# Side-chain choices in a minibinder against toxin CcdB

A phenylalanine near the C-terminus of toxin CcdB offers an aromatic ring to pack against, and this 94-residue minibinder meets it with two helices. The structures and binding effects described here are computed, so take them as plausible estimates rather than measurements.

Target sequence: MAQYKVYRNRRPSRGEIPFLLDVQSNLVTTSSRIVVPLVRRSGYEMLYSRLNLELTVDGAAVVASFSDLAALDERELNEVVADLSDRRDEILAAVDFLFTGH

Starting binder: KNYLLRLFKDELTPQEQRAFLAANEFDAEMARREGRGEVRPTVEGYRRAVEELFRRLEEQGLAEGNSPSFRKLLRKQLGLVFILAARLQALKAS

Backbone model:
């Protein structure tokens, strides 16, 4: 479990939401983690938003949907498939926009 | 589209799904209000927001039939919005 790690979604929703991006600080220890669903790109129309970040994860085109922050039990976050720490500024900017509208 | 609902849908009744959508809108508004300084990301701010959320669900006719586990999910979703807001403010203030 680590901030900016991408995990495989094992819930039945995985057909539409194959991955989950952990955005919670590693300094916080809880039984739940804050994640951003990574939705298959085909599930989005050609709309652009500061709350959507286009990514490629494990060869799949996906969109991080920051408006859909979720609380998941940490035991659901087991299989790491990517590390997005090199996109930290973009991830934090999207979360900041969600909270401030700027 | 509400992909957060899709993530949890299989554990929710149709009535709970409607309440979940209303709660998601409330959570998004709370996130925006905290970013504008209109709500503090503190334990007391969170507790007030939880009371307001459930009051609004009752006013909208969306409280009947909500299971205890569903109400816990709603509190966790709102709580993590406040926790993340507090973490982001602390990071930017440093």
């Amino acid at each position: 479990m680590a901030q900016y790690k991408v995990y495989r979604n094992r819930r039945p929703s995985r057909g539409e939401i194959p991955f989950l991006l952990d955005v919670q600080s590693n300094l916080v220890t809880t039984s739940s983690r804050i994640v951003v669903p990574l939705v298959r790109r085909s599930g989005y129309e050609m709309l652009y938003s500061r709350l959507n970040l286009e990514l490629t994860v494990d060869g799949a085109a996906v969109v991080a949907s920051f408006s859909d922050l979720a609380a998941l039990d940490e035991r659901e976050l087991n299989e790491v498939v990517a590390d997005l720490s090199d996109r930290r500024d973009e991830i934090l900017a999207a979360v900041d926009f969600l909270f401030t509208g700027h | 589209k509400n992909y957060l609902l899709r993530l949890f849908k299989d554990e929710l009744t149709p009535q709970e799904q409607r309440a979940f959508l209303a709660a998601n809108e409330f959570d998004a508004e709370m996130a925006r209000r905290e970013g504008r300084g209109e709500v503090r990301p503190t334990v007391e701010g969170y507790r007030r927001a939880v009371e307001e959320l459930f009051r609004r669900l009752e006013e909208q006719g969306l409280a009947e039939g909500n299971s205890p586990s569903f109400r816990k999910l709603l509190r966790k979703q709102l709580g993590l919005v406040f926790i993340l807001a507090a973490r982001l403010q602390a990071l930017k203030a440093s």

That phenylalanine is target F99. Binder helices 2 and 4 flank it, with helix 4 also crossing target I34 and A71, while helix 1 lies against target R11, I17 and D68. Each mutant is built on and compared with the reference, meaning the best design so far.

## 1. L7H and L88D

Together, L7H in helix 1 and L88D in helix 4 are computed to be strongly unfavorable. In the reference, binder L7 rests on target R11, and L88 on target V95 and F99. The mutant cannot be placed reliably. A carboxylate on that hydrophobic patch is a plausible cause, though the histidine may contribute.

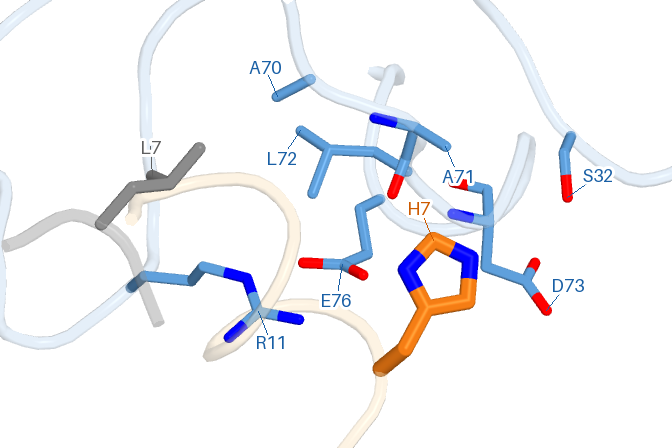
L7H overlaid on the reference pose, with the old side chain gray, the new one orange, and target residues including R11, A70 and L72 blue. In every panel, a dashed line is a polar contact in that particular model; the text counts only contacts that most of the models share.

## 2. L7S and Q77V

Pairing L7S with Q77V is computed to be highly unfavorable. Binder Q77, in helix 4, hydrogen-bonds to the backbone of target L69 and A71, which a valine side chain cannot do. Serine also offers target R11 less packing surface. Either loss could explain why no convincing complex emerges.

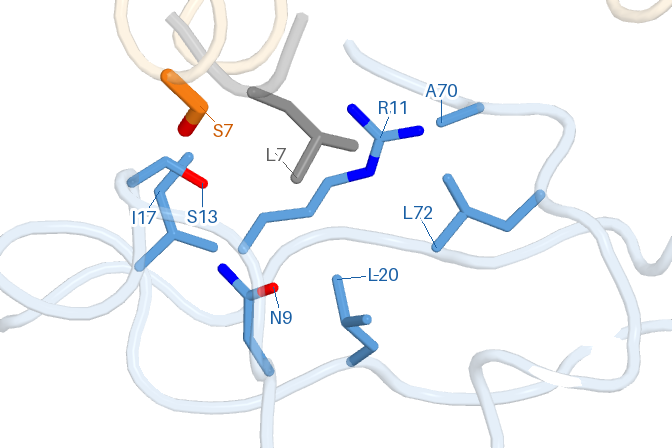
L7S superimposed on the reference pose, near target R11, I17 and L20.

## 3. R32N and L84F

The computed effect of R32N in helix 2 with L84F in helix 4 is neutral. Binder R32 only grazes the target to begin with. F84 keeps leucine's contacts with target I34, L69 and F99 and adds V95, but binder A85, L88 and K92 lose contacts nearby, so gains and losses may cancel.

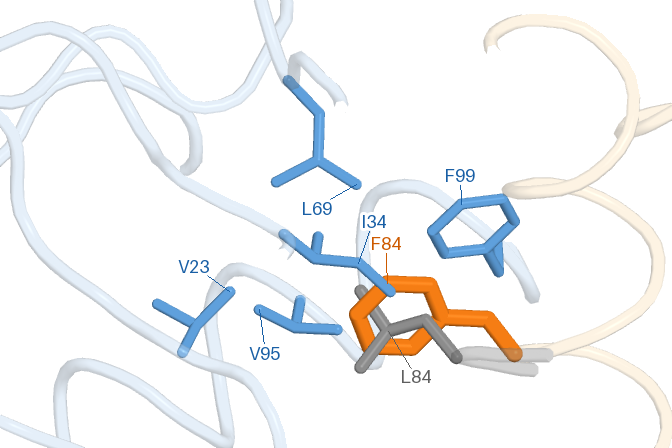
L84F among target I34, L69, V95 and F99.

## 4. L80Y

On its own, L80Y in helix 4 is computed to be unfavorable. The leucine sits against target I34 and A71. The mutant's placement is uncertain, but a reasonable inference is that tyrosine is too bulky for the space beside these strands.

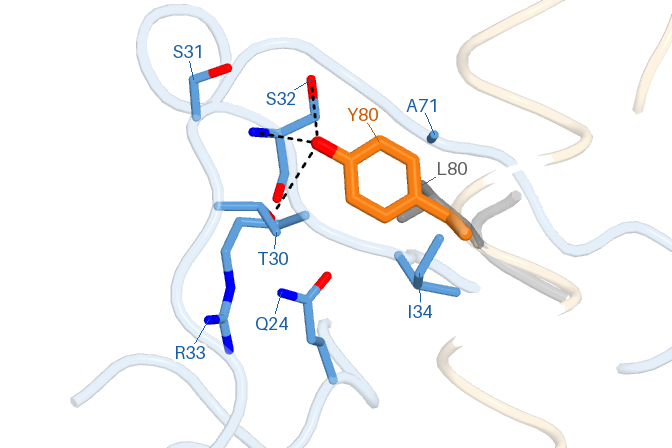
L80Y beside target S32, I34 and A71.

## 5. D10W and L88Y

D10W, in the loop after helix 1, and L88Y are jointly computed to be unfavorable. The original residues touch target P12 and the V95/F99 patch, respectively. Larger rings may fit poorly, but with no dependable pose and two substitutions, the cause stays open.

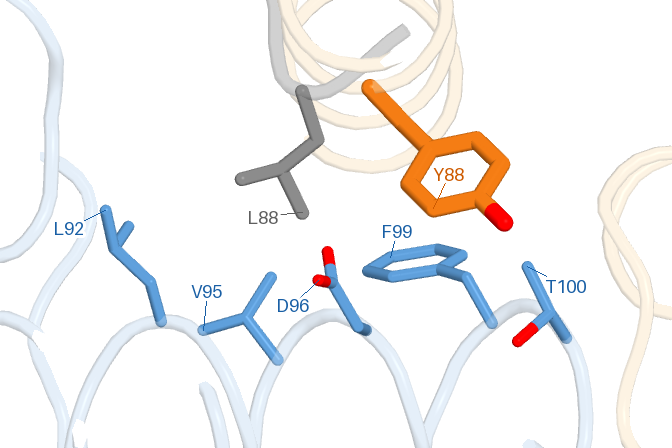
L88Y near target V95, D96 and F99.

## 6. R6A and R87Q

R6A in helix 1 plus R87Q in helix 4 is computed to be strongly favorable. Whereas binder R87 hardly engages the target, Q87 hydrogen-bonds to the backbone of target V23 and S25 and packs against Q24 and S25. An amide, both donor and acceptor, suits exposed loop backbone.

R6A gives up a salt bridge to target E16, but binder K1 takes it over, and L7 gains a backbone hydrogen bond to target R11. Neither substitution can be credited alone. Both carry forward in the new reference.

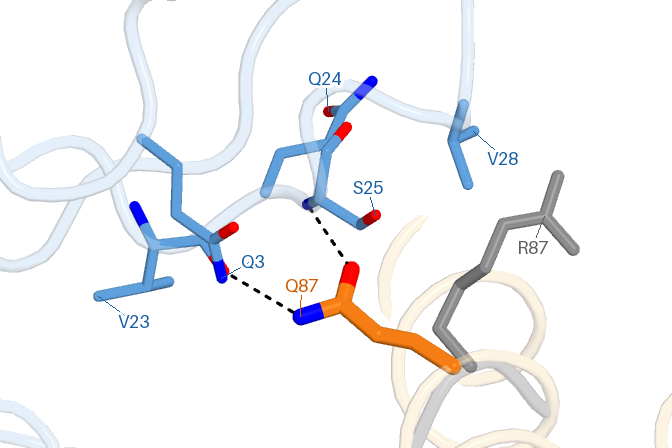
R87Q alongside target V23, Q24 and S25.

## 7. V81A and L88K

Two helix 4 substitutions, V81A and L88K, are computed to be very unfavorable in combination. Binder A81 scarcely reaches target F99, and K88 trades packing on V95 and F99 for a salt bridge to target D96, which binder K92 loses. The likely cost is a stripped hydrophobic patch with no net gain in charge pairing.

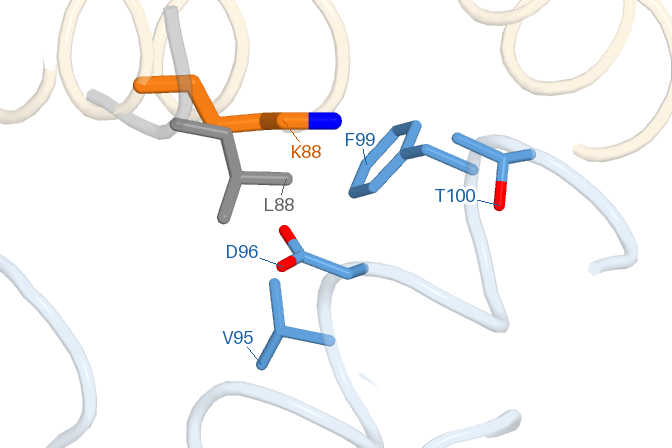
L88K with target V95, D96 and F99.

## 8. L80D

L80D comes out neutral in the computation. Aspartate still touches target I34 and A71 and adds a hydrogen bond to the A71 backbone, while binder Q77 loses its bond to target L69. This looks like an even exchange, and the reference keeps leucine.

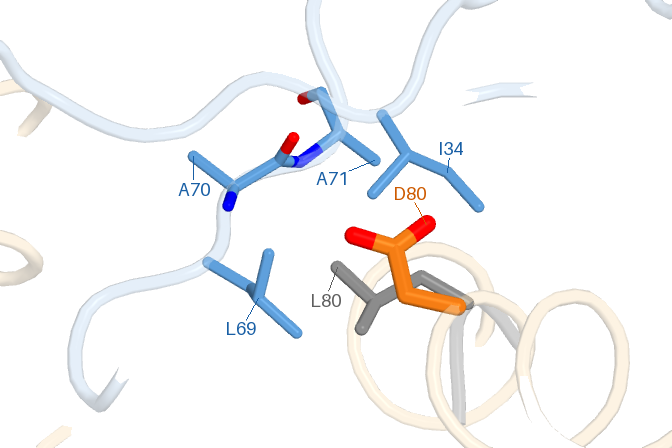
L80D next to target I34 and A71.

## 9. E11Q and L80H

Combining the loop substitution E11Q with L80H is computed to make little difference. The salt bridge from binder E11 to target R11 becomes a hydrogen bond. Histidine keeps contact with target I34 and L69 but not A70 or A71, suggesting that some of leucine's packing is dispensable.

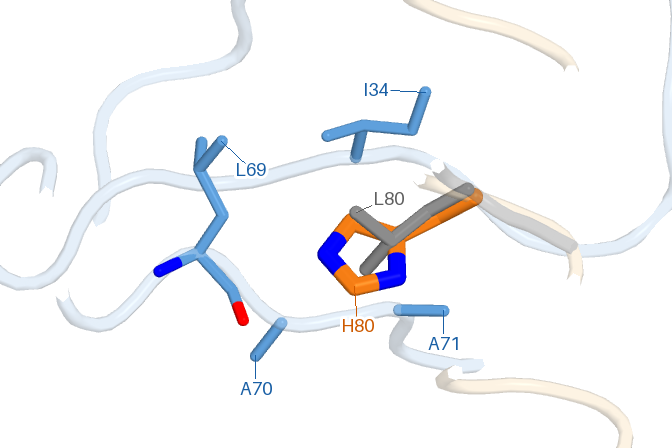
L80H with target I34, L69, A70 and A71.

## 10. K76W and Q77I

The adjacent helix 4 substitutions K76W and Q77I are computed to be strongly unfavorable. Binder K76 only brushes target S32 and A71 in this reference, whereas Q77 bonds to the target backbone. Losing that amide is the likelier problem, although the mutant has no trustworthy pose and tryptophan's bulk may matter too.

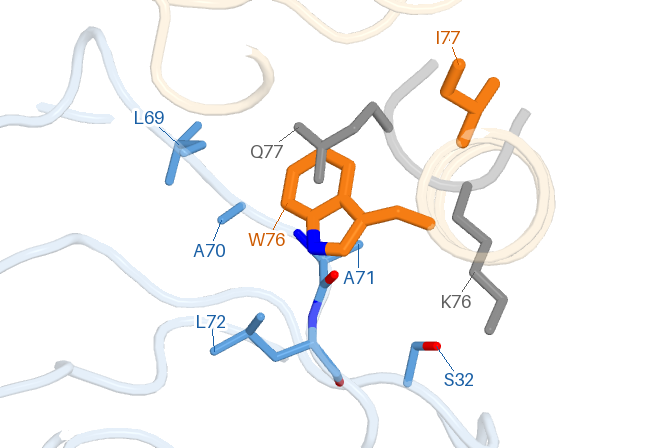
K76W and Q77I laid over the reference pose, near target S32, L69 and A71.

## 11. D10Y and V81D

For D10Y with V81D, the computed result is highly unfavorable. Binder D10 normally touches target P12, and V81 lies against target F99. No clear binding mode is predicted. I suspect the charge placed beside F99, but this pair cannot separate the two effects.

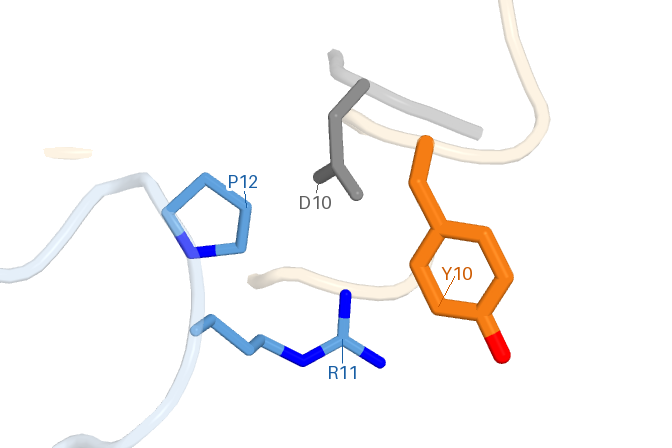
D10Y mapped onto the reference pose, beside target R11 and P12.

## 12. E11I and Q77W

E11I and Q77W together are computed to be very unfavorable. They remove the binder groups that pair with target R11 and with the backbone of L69 and A71, and the predicted complex becomes unreliable. Valine, isoleucine and tryptophan at binder position 77 all accompany large losses, which implicates the glutamine without isolating it.

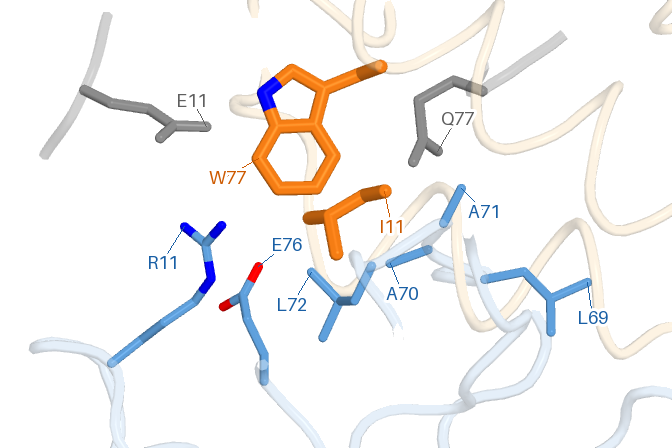
Q77W and E11I overlaid on the reference pose, with target R11, L69 and A71.

## 13. L80A

The single substitution L80A is computed to be favorable. Alanine retains only the contact with target I34. Meanwhile binder Q77 packs against target A71 while losing its bond to L69, and binder L84 exchanges target L69 for V23. These contacts do not fully explain the gain, though a small side chain may let helix 4 settle better. A80 joins A6 and Q87 in the reference.

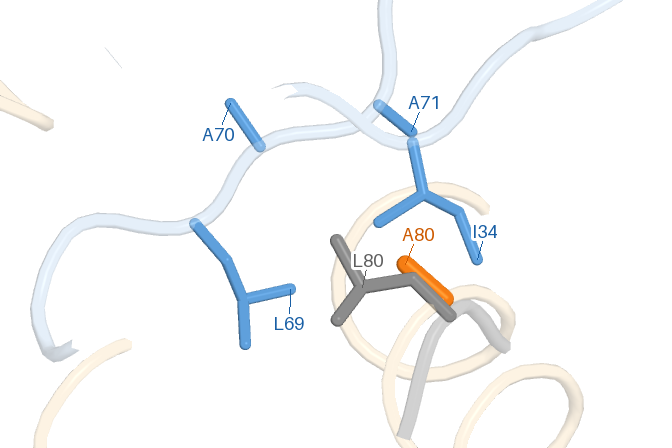
L80A near target I34, L69 and A71.

## 14. Y3V and L7W

In helix 1, Y3V with L7W is computed to be strongly unfavorable. Binder Y3 spans target I17, V39, Y44 and D68, while L7 now lies against target I17 and L20. Valine probably underfills one site and tryptophan may crowd the other, but the mutant's pose is too uncertain to tell.

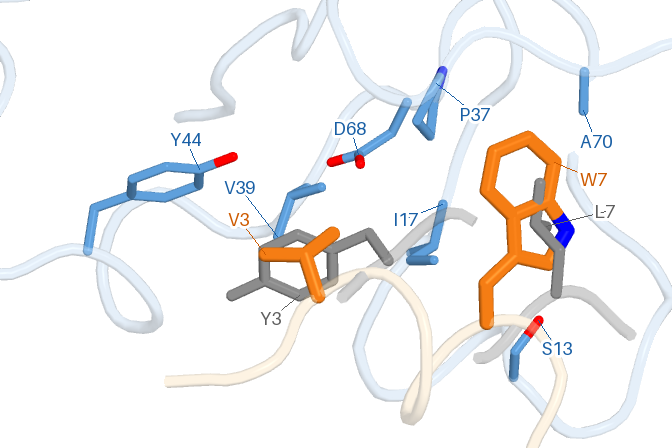
L7W and Y3V among target I17, V39, Y44 and D68.

## 15. G35K

G35K, in helix 2, is computed to be unfavorable. Glycine makes almost no contact, whereas lysine forms a salt bridge with target D96 and leans on F99 and T100. Those additions do not explain the outcome. Binder L7 loses its backbone bond to target R11 and L84 loses target V23, hinting that the binder shifts to make room.

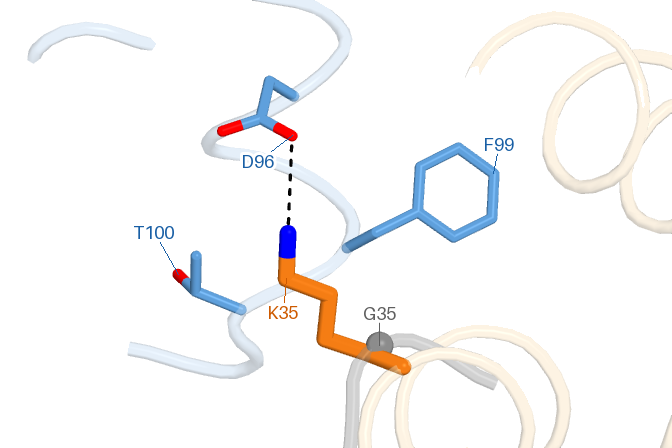
G35K beside target D96, F99 and T100.

## 16. K76R

Computationally, K76R is neutral. Arginine reaches target A71, which lysine only skims, and hydrogen-bonds to its backbone. Contacts also reshuffle at binder Q77, and L84 loses target V95, possibly offsetting the gain. Lysine stays.

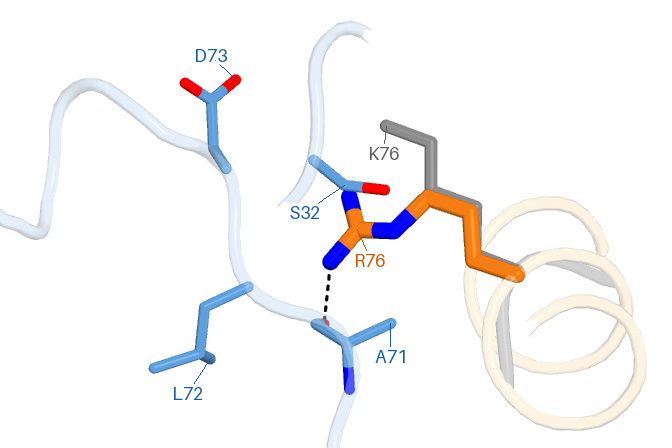
K76R near target S32, A71 and L72.

## 17. K1N and L91I

K1N at the N-terminus and L91I in helix 4 are computed to have essentially no joint effect. Asparagine gives up the salt bridge to target E16, while isoleucine preserves packing on target L92. That terminal charge pair seems to contribute little.

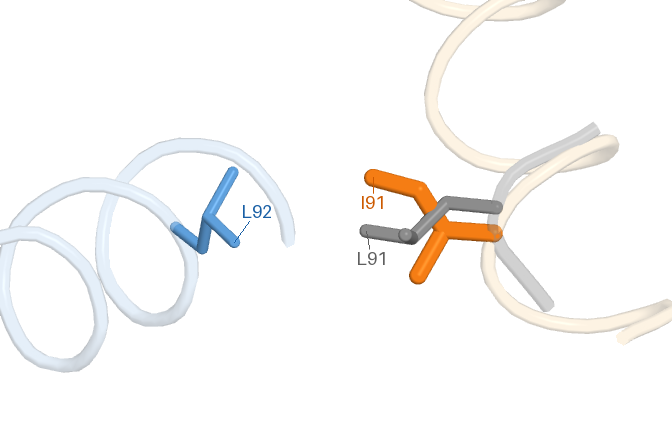
L91I next to target L92.

## 18. K76I and Q87R

The mutant carrying K76I and Q87R is computed to be unfavorable. Binder position 76 stays at the fringe of the interface. R87 touches target S25 but lacks glutamine's hydrogen bonds to the V23 and S25 backbone, and binder L84 loses target V23 and V95. This supports a role for Q87, although K76I cannot be excluded.

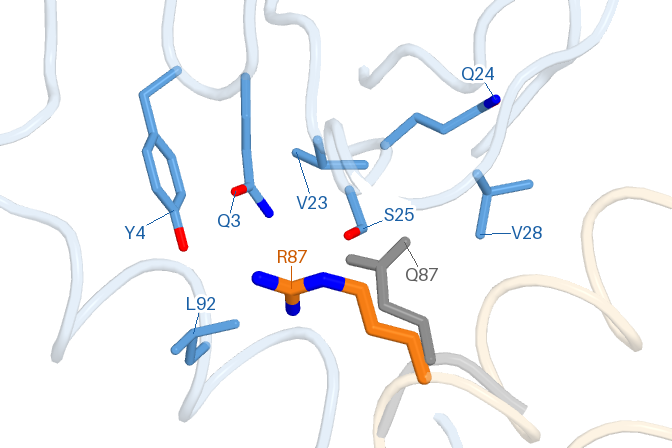
Q87R alongside target V23, Q24, S25 and V28.

## What CcdB wants from a binder

The best design carries R6A, L80A and R87Q, and is computed to be far more favorable than the start.

Final binder: KNYLLALFKDELTPQEQRAFLAANEFDAEMARREGRGEVRPTVEGYRRAVEELFRRLEEQGLAEGNSPSFRKLLRKQLGAVFILAAQLQALKAS

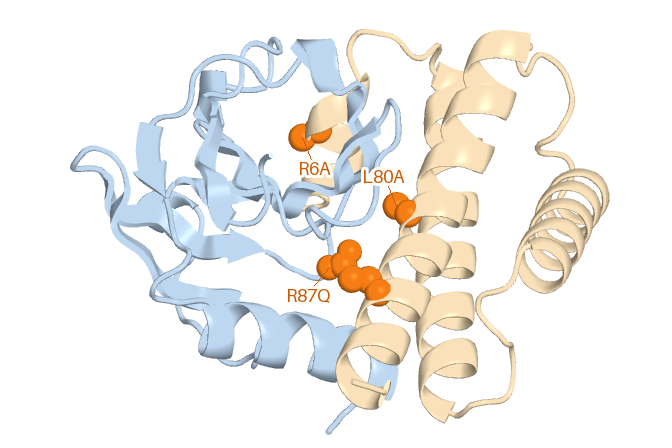
The final complex, with the target pale blue, the binder pale orange, and side chains that differ from the start as orange spheres.

The predictions favor hydrophobic cover for target F99, supplied by binder A31, V81, L84, A85 and L88, with the leucines also reaching target V95. Beside that patch, they favor glutamines at binder positions 77 and 87, where amides can bond to target backbone. In helix 1, they support keeping aromatic Y3 and aliphatic L7 against target I17. Most of these preferences are inferred from paired substitutions.

Single substitutions argue for small residues at two binder positions: alanine does best at 80, facing target I34, and glycine beats lysine at 35. The charge pairs made by binder K1 and E11 appear negotiable. On these predictions, avoid charges at binder positions 81 and 88, hydrophobic replacements for Q77 and tyrosine at 80, and do not assume that an added contact improves the design.